# Designing a nanobody against a GTP-binding protein from Pseudomonadota

Target, a GTP-binding protein (possibly a single domain): MNIEHHDLIHELPEHRERIHQLLTSNTHFSRLFDEYHQVTKEVERLEGLGMPVTDESISTMKGTRLKLKDELYAMIQHS

Starting nanobody, numbered sequentially: QVQLQESGGGSVQAGGSLKLSCAASGRSLSDLSVGWFRQAPGQDREFVATITRLGITVYADSVKGRFTISRDNAKNTGYLQMNSLKPEDTAVYYCAAGRRLFLITPSDVDYWGQGTQVTVSS

The two are predicted to dock like this:
């Protein structure tokens, strides 16, 4: 559980308090946050396994991770 | 509990196509990822493709450009379109579903179908 919150907070340390607020108050943010970490963790697992999947699949997964991060960042900055 | 029932298997000549279906019952697939694995005699179950509950698709290198996984949540059904089939694609194909986002190894899978035979002759 704690490991799943870990990566985005370390990537955006200046937003740590805002992230914590959103995790406790916004169900949509919390779901996207979990999805971001799930995708991130799975990309890392596949890279560690020697990539038994196509390069296009990895590219798609990394693109999805980036899109989720952009959506989360937009919510963090929303007033 | 989810029950998975595959259909669409059969015999085809090399270069041919088949479309497998995986109908789920007992519960909606909408919160689950769906996958396909295959097993040739004397081999372990091998990852083929997965489509996540978010719609992300991932494929094994061995099927690159030839297979397309899809899902229709309204029909509670997953699909595997198999084109340009080769004799080495001969196997029992298993539908898979689970809570893990990517179903890459057999241990990732929560629910299995009973399998459908695909035979590709030269």
């Amino acid at each position: 559980m704690n490991i799943e919150h870990h990566d985005l907070i370390h990537e955006l340390p200046e937003h740590r308090e805002r992230i914590h607020q959103l995790l406790t108050s916004n169900t949509h943010f919390s779901r996207l946050f979990d999805e971001y970490h799930q995708v991130t963790k799975e990309v890392e697992r596949l890279e560690g396994l020697g990539m038994p999947v196509t390069d296009e699949s990895i590219s798609t997964m990394k693109g999805t991770r980036l899109k989720l991060k952009d959506e989360l960042y937009a919510m963090i900055q929303h007033s | 509990q989810v029950q998975l029932q595959e259909s669409g298997g059969g015999s085809v000549q090399a270069g041919g196509s088949l479309k497998l279906s995986c109908a789920a019952s007992g519960r909606s697939l909408s919160d689950l990822s769906v996958g396909w694995f295959r097993q040739a005699p004397g081999q372990d179950r091998e990852f083929v493709a997965t489509i996540t509950r978010l719609g992300i698709t991932v494929y094994a290198d061995s099927v690159k450009g030839r297979f397309t996984i899809s899902r229709d949540n309204a029909k509670n059904t997953g699909y595997l379109q198999m084109n340009s089939l080769k004799p080495e694609d001969t196997a029992v194909y298993y539908c898979a579903a689970g809570r893990r986002l990517f179903l890459i190894t057999p241990s990732d899978v929560d629910y299995w179908g009973q399998g459908t035979q695909v035979t590709v002759s030269s």

All structures and binding outcomes here are computed predictions, not measurements.

## Design 1

In the starting design, our first reference, Leu101 of CDR3 rests against the target's Gln38 and Val39. What does L101S do?

Prediction: It binds worse, with no reliable pose. Serine is probably too small and polar to cover this helix surface.

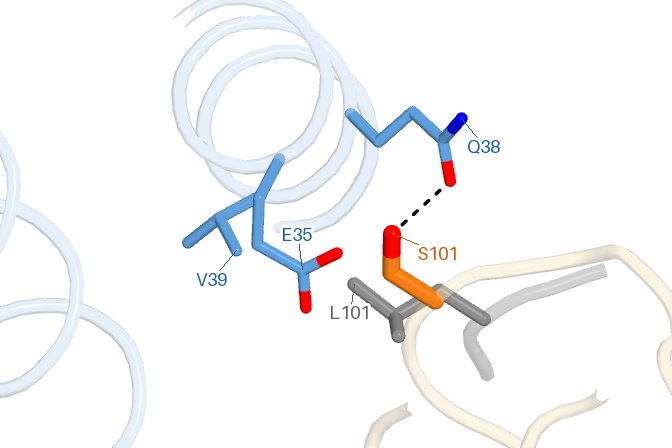
L101S near Glu35, Gln38 and Val39, with the old side chain gray, the new one orange and target residues blue. Only one of the repeated predictions is pictured each time, with dashes for its possible hydrogen bonds; the discussion ignores those that don't recur across predictions.

## Design 2

In CDR3, Phe102 touches the target's Glu42 and Met61, and Ile104 its Leu46. How does F102P/I104M fare?

Prediction: Computed binding goes down, and the pose is uncertain. Losing the aromatic ring may matter, but neither mutation is tested alone.

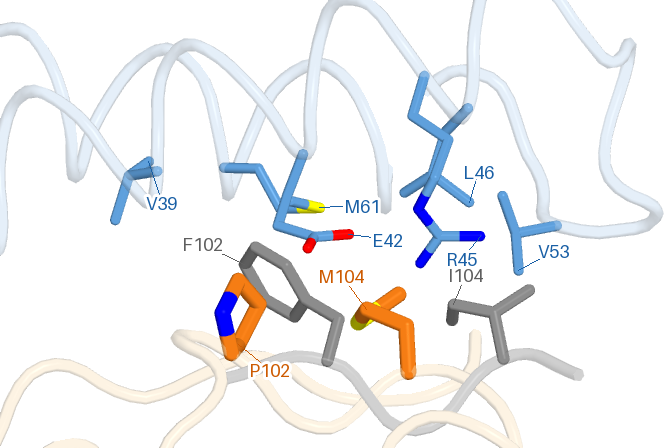
F102P/I104M near the target's Glu42, Leu46 and Met61.

## Design 3

In CDR2, Leu54 contacts the target's Glu35, while Val58 nestles among its Val53, Ser57 and Met61. What follows from L54H/V58Q?

Prediction: A weaker binder is expected, with no settled placement. Both side chains become more polar, which may suit Val58's largely hydrophobic surroundings poorly.

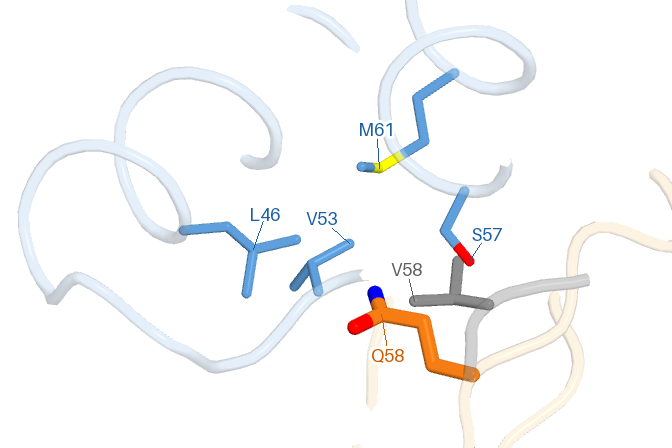
V58Q near the target's Val53, Ser57 and Met61.

## Design 4

Thr105 in CDR3 only grazes the target's Arg45. What happens with T105W?

Prediction: Computed binding stays about level, and the reference stands. Tryptophan reaches the target's Leu46, Leu49 and Met51, but framework Asp61 loses its backbone hydrogen bond to the target's Pro52, perhaps cancelling the benefit.

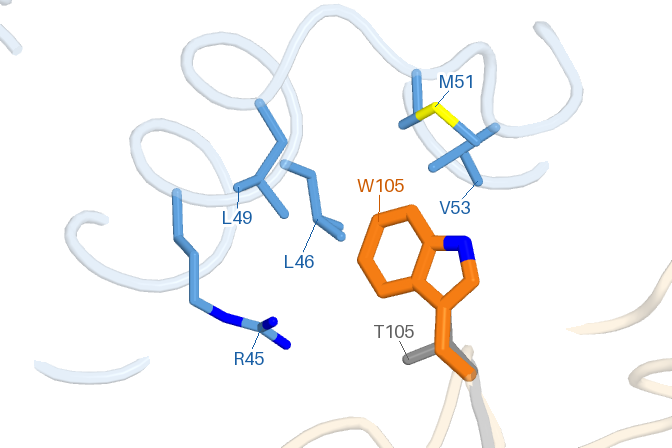
T105W, overlaid near the target's Leu46, Leu49 and Met51.

## Design 5

The binder's Ile104 leans on the target's Leu46. What does its isomer do in I104L?

Prediction: This design binds far better and becomes the reference. Leucine touches both Leu46 and Leu49, and the binder's Phe102 gains a backbone hydrogen bond to the target's Glu42. Branching farther from the backbone probably fits this hydrophobic patch better.

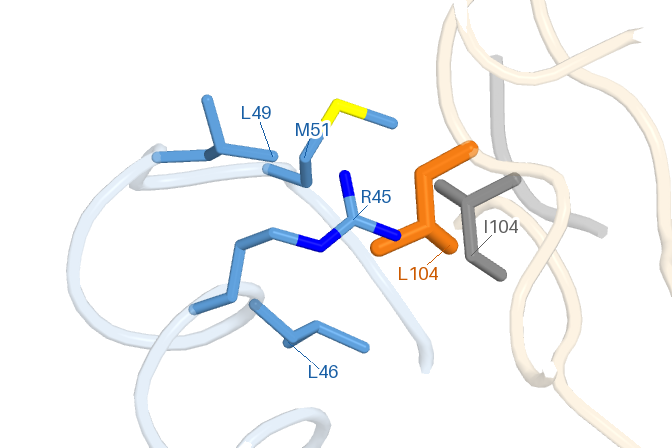
I104L near the target's Leu46, Leu49 and Met51.

## Design 6

Leu54 touches the target's Glu35, and Tyr59 in CDR2 forms backbone hydrogen bonds with its Thr54 and Ser57. Phe102 lies against its Glu42, Val43, Leu46 and Met61. How does L54I/Y59F/F102R compare?

Prediction: Computed binding falls sharply, leaving no dependable pose. A charge in Phe102's mostly nonpolar site is a plausible cause, though not an isolated one.

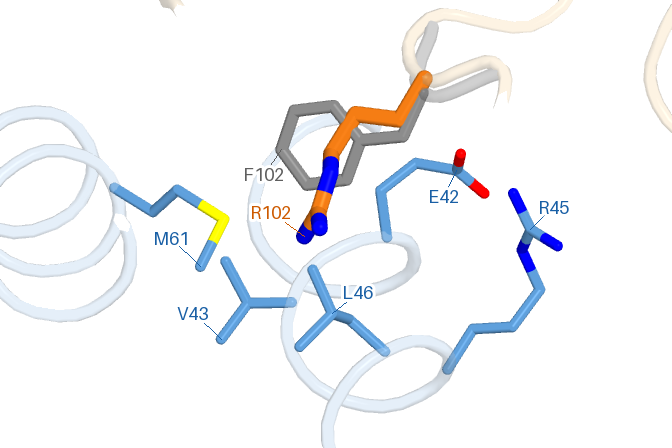
F102R, overlaid near the target's Glu42, Val43, Leu46 and Met61.

## Design 7

Ile56 in CDR2 contacts the target's Met61 and Thr64, Phe102 sits between its Glu42 and Met61, and Thr105 brushes its Leu49. What comes of I56S/F102Y/T105R?

Prediction: A stronger binder is expected, and all three mutations enter the reference. The pose shifts. Ser56 and Tyr102 both hydrogen-bond to Thr64, and Arg105 forms a salt bridge with Glu42, despite lying near the target's Arg45. These polar pairings may share the credit.

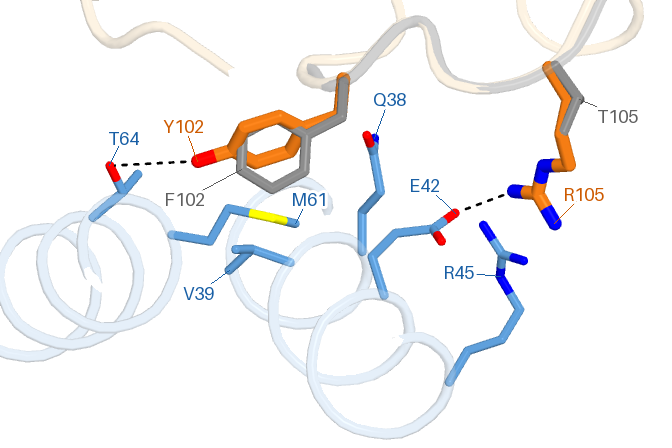
F102Y and T105R, overlaid near the target's Glu42, Arg45, Met61 and Thr64.

## Design 8

Tyr59 holds the target's Thr54 and Ser57 through backbone hydrogen bonds. What does Y59F do alone?

Prediction: Computed binding hardly moves, so the reference stays. Both bonds persist, suggesting that the hydroxyl contributes little.

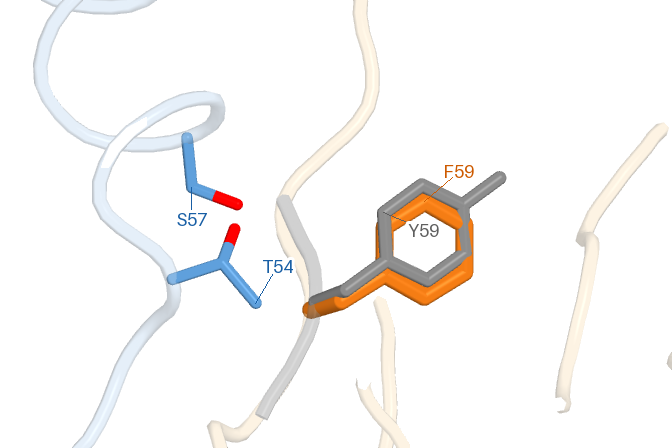
Y59F near the target's Thr54 and Ser57.

## Design 9

Leu104 now lies against the target's Glu42 and Met51. What is the effect of L104V?

Prediction: It binds far worse and cannot be placed reliably. Valine is shorter and, like the original isoleucine, branches next to the backbone, so it probably fills the site poorly.

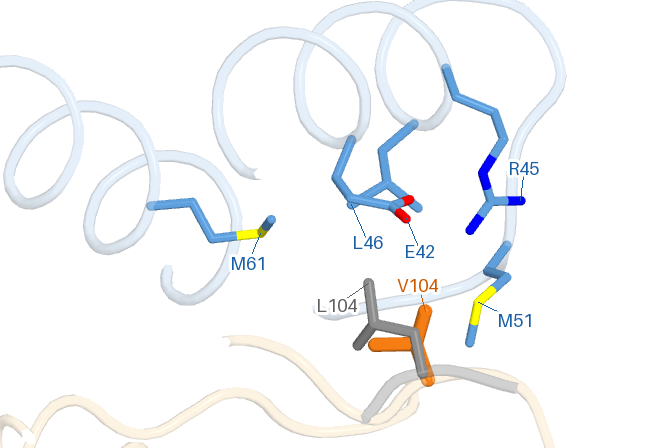
L104V, overlaid near the target's Glu42, Leu46 and Met51.

## Design 10

With Leu104 touching the target's Glu42 and Met51, how does L104R fare?

Prediction: A much weaker binder is expected. Arginine forms a salt bridge with Glu42 and touches the target's Val53, but this apparently cannot repay placing a charge where leucine fits.

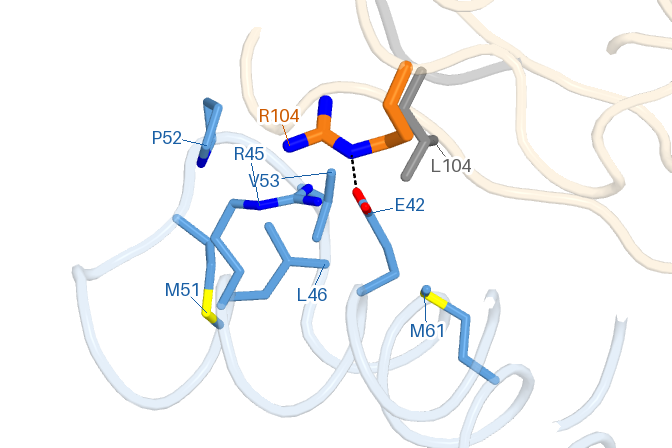
L104R near the target's Glu42, Met51 and Val53.

## Design 11

Val58 contacts the target's Val53, Ser57 and Met61. Leu101 touches its Glu35 and makes a backbone hydrogen bond to its Gln38. What does V58F/L101I do?

Prediction: Computed binding drops steeply, and no clear pose emerges. Both residues stay hydrophobic, so the trouble may be shape: a bulky ring at 58, altered branching at 101, or both.

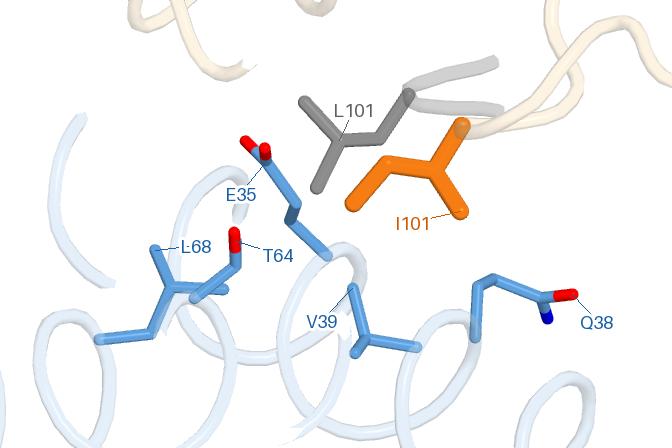
L101I near the target's Glu35, Gln38 and Val39.

## Design 12

Arg100 in CDR3 rests on the target's Gln38 and forms a salt bridge with its Glu42. How does R100W compare?

Prediction: It binds worse. Tryptophan lies against the target's Asp34 and Gln38, but this probably does not replace the lost charge pairing.

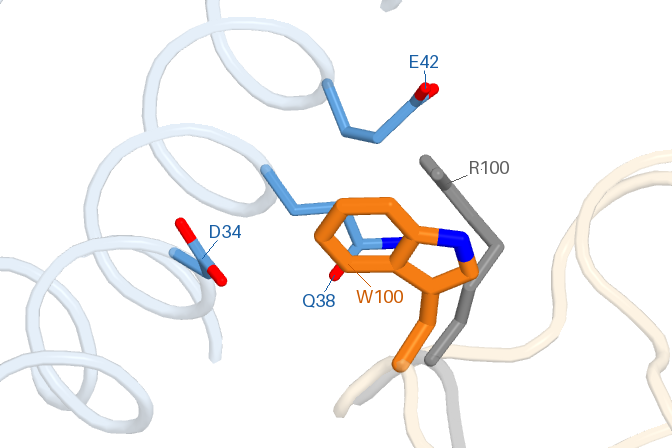
R100W near the target's Asp34, Gln38 and Glu42.

## Design 13

Tyr59 makes backbone hydrogen bonds to the target's Thr54 and Ser57, while Arg105 pairs with its Glu42 and lies along its Arg45. What follows from Y59R/R105P?

Prediction: Computed binding goes far down. Arg59 keeps those bonds and adds a salt bridge to the target's Glu56, but Pro105 loses the one to Glu42. Proline may also distort CDR3, though the two effects cannot be separated.

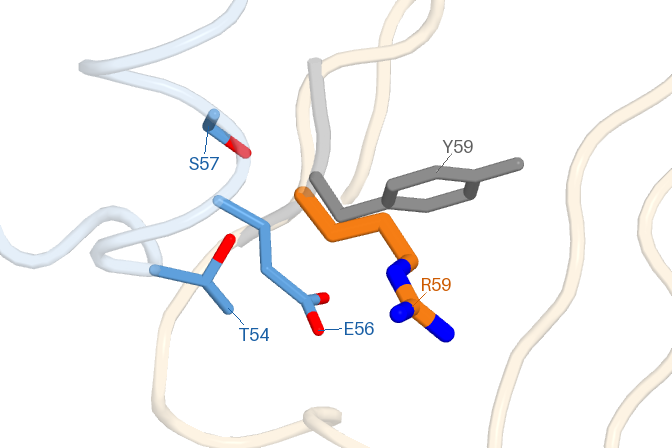
Y59R near the target's Thr54, Glu56 and Ser57.

## Design 14

Arg99 in CDR3 has a backbone hydrogen bond to the target's Arg31, and Arg100 engages its Gln38 and Glu42. What happens with R99G/R100Y?

Prediction: A far weaker binder is expected. Gly99 scarcely reaches Arg31, and Tyr100 keeps only the Gln38 contact. The missing salt bridge and a more flexible loop could both contribute.

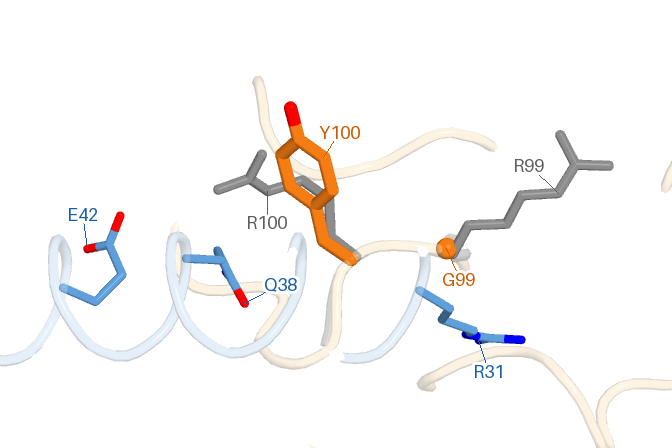
R99G/R100Y near the target's Arg31, Gln38 and Glu42.

## Design 15

Arg53 in CDR2 lies against the target's Arg31 and forms a salt bridge with its Glu35. What does R53K do?

Prediction: It binds much worse, with no trustworthy pose. The charge is unchanged, so arginine's reach and flat guanidinium group probably matter.

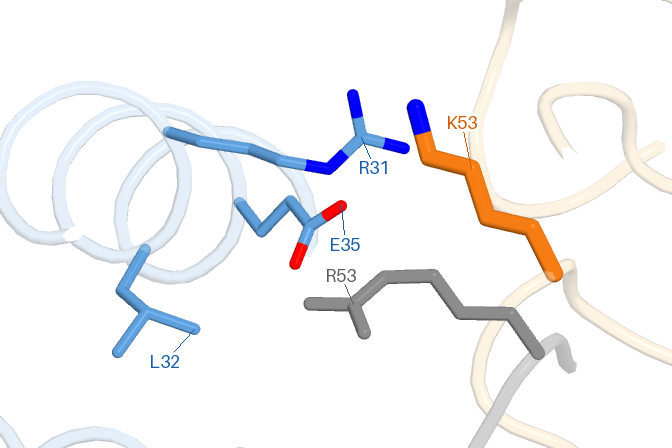
R53K near the target's Arg31, Leu32 and Glu35.

## Design 16

Tyr59 makes backbone hydrogen bonds to the target's Thr54 and Ser57, while Pro106 in CDR3 has no lasting target contact. How does Y59F/P106E fare?

Prediction: Computed binding goes up, and this becomes the reference. Phe59 keeps both bonds. Since Y59F alone is neutral, the gain points to P106E, alone or in combination. Glu106 has no stable contact either, so the contacts do not explain the result.

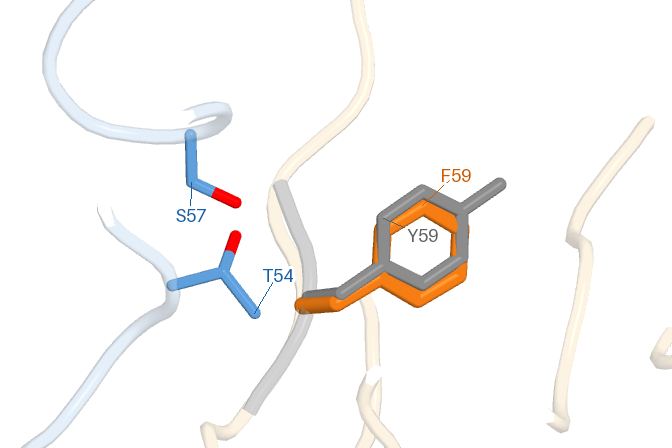
Y59F near the target's Thr54 and Ser57.

## Design 17

Val58 sits among the target's Val53, Ser57 and Met61. Leu104 touches its Glu42, with which Arg105 forms a salt bridge. What comes of V58N/L104Y/R105T?

Prediction: It binds far worse and has no well-defined pose. Two aliphatic side chains and a charge change together, so no single mutation can be blamed.

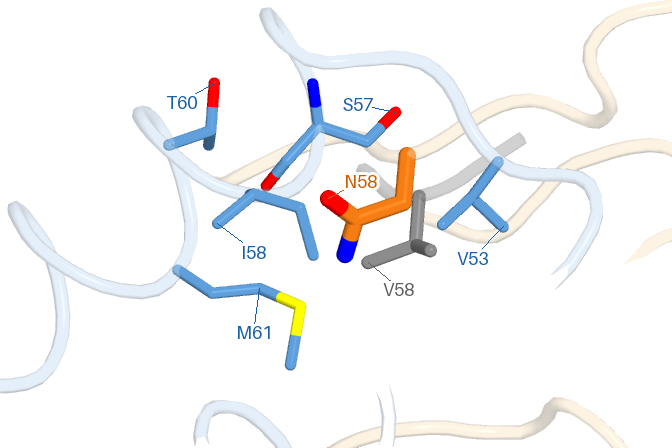
V58N near the target's Val53, Ser57 and Met61.

## What does this target want from a binder?

The best design is design 16. It carries I56S/Y59F/F102Y/I104L/T105R/P106E and is predicted to bind far better than the start, with a confidently modelled interface.

Its sequence: QVQLQESGGGSVQAGGSLKLSCAASGRSLSDLSVGWFRQAPGQDREFVATITRLGSTVFADSVKGRFTISRDNAKNTGYLQMNSLKPEDTAVYYCAAGRRLYLLRESDVDYWGQGTQVTVSS

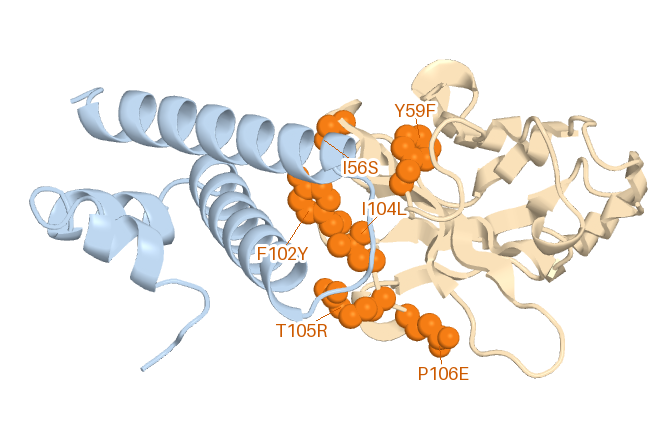
The final complex, with the target pale blue, the binder pale orange and the changed side chains as orange spheres.

Along the target's helices, the predictions favor Leu101 against Glu35 and an aromatic residue at 102 against Val39 and Met61. They strongly favor leucine at 104 over isoleucine, valine or arginine. Arginine suits binder positions 53 and 105, pairing with the target's Glu35 and Glu42. Arg100 also seems worth keeping, although its salt bridge is not evident in the final model.

Around the target's loop, the predictions favor a small hydrophobic Val58 beside Val53, though it is only ever replaced alongside other mutations. The binder's residue 59, either tyrosine or phenylalanine, and its Asp61 pair backbone to backbone with the target's Thr54 and Pro52. Glutamate at binder position 106 appears helpful for reasons that remain unclear.

The predictions argue against serine at 101, lysine at 53 and aromatics at 100 and, less certainly, proline at 102 or 105. They also discourage giving up a well-fitting hydrophobic side chain merely to add a salt bridge.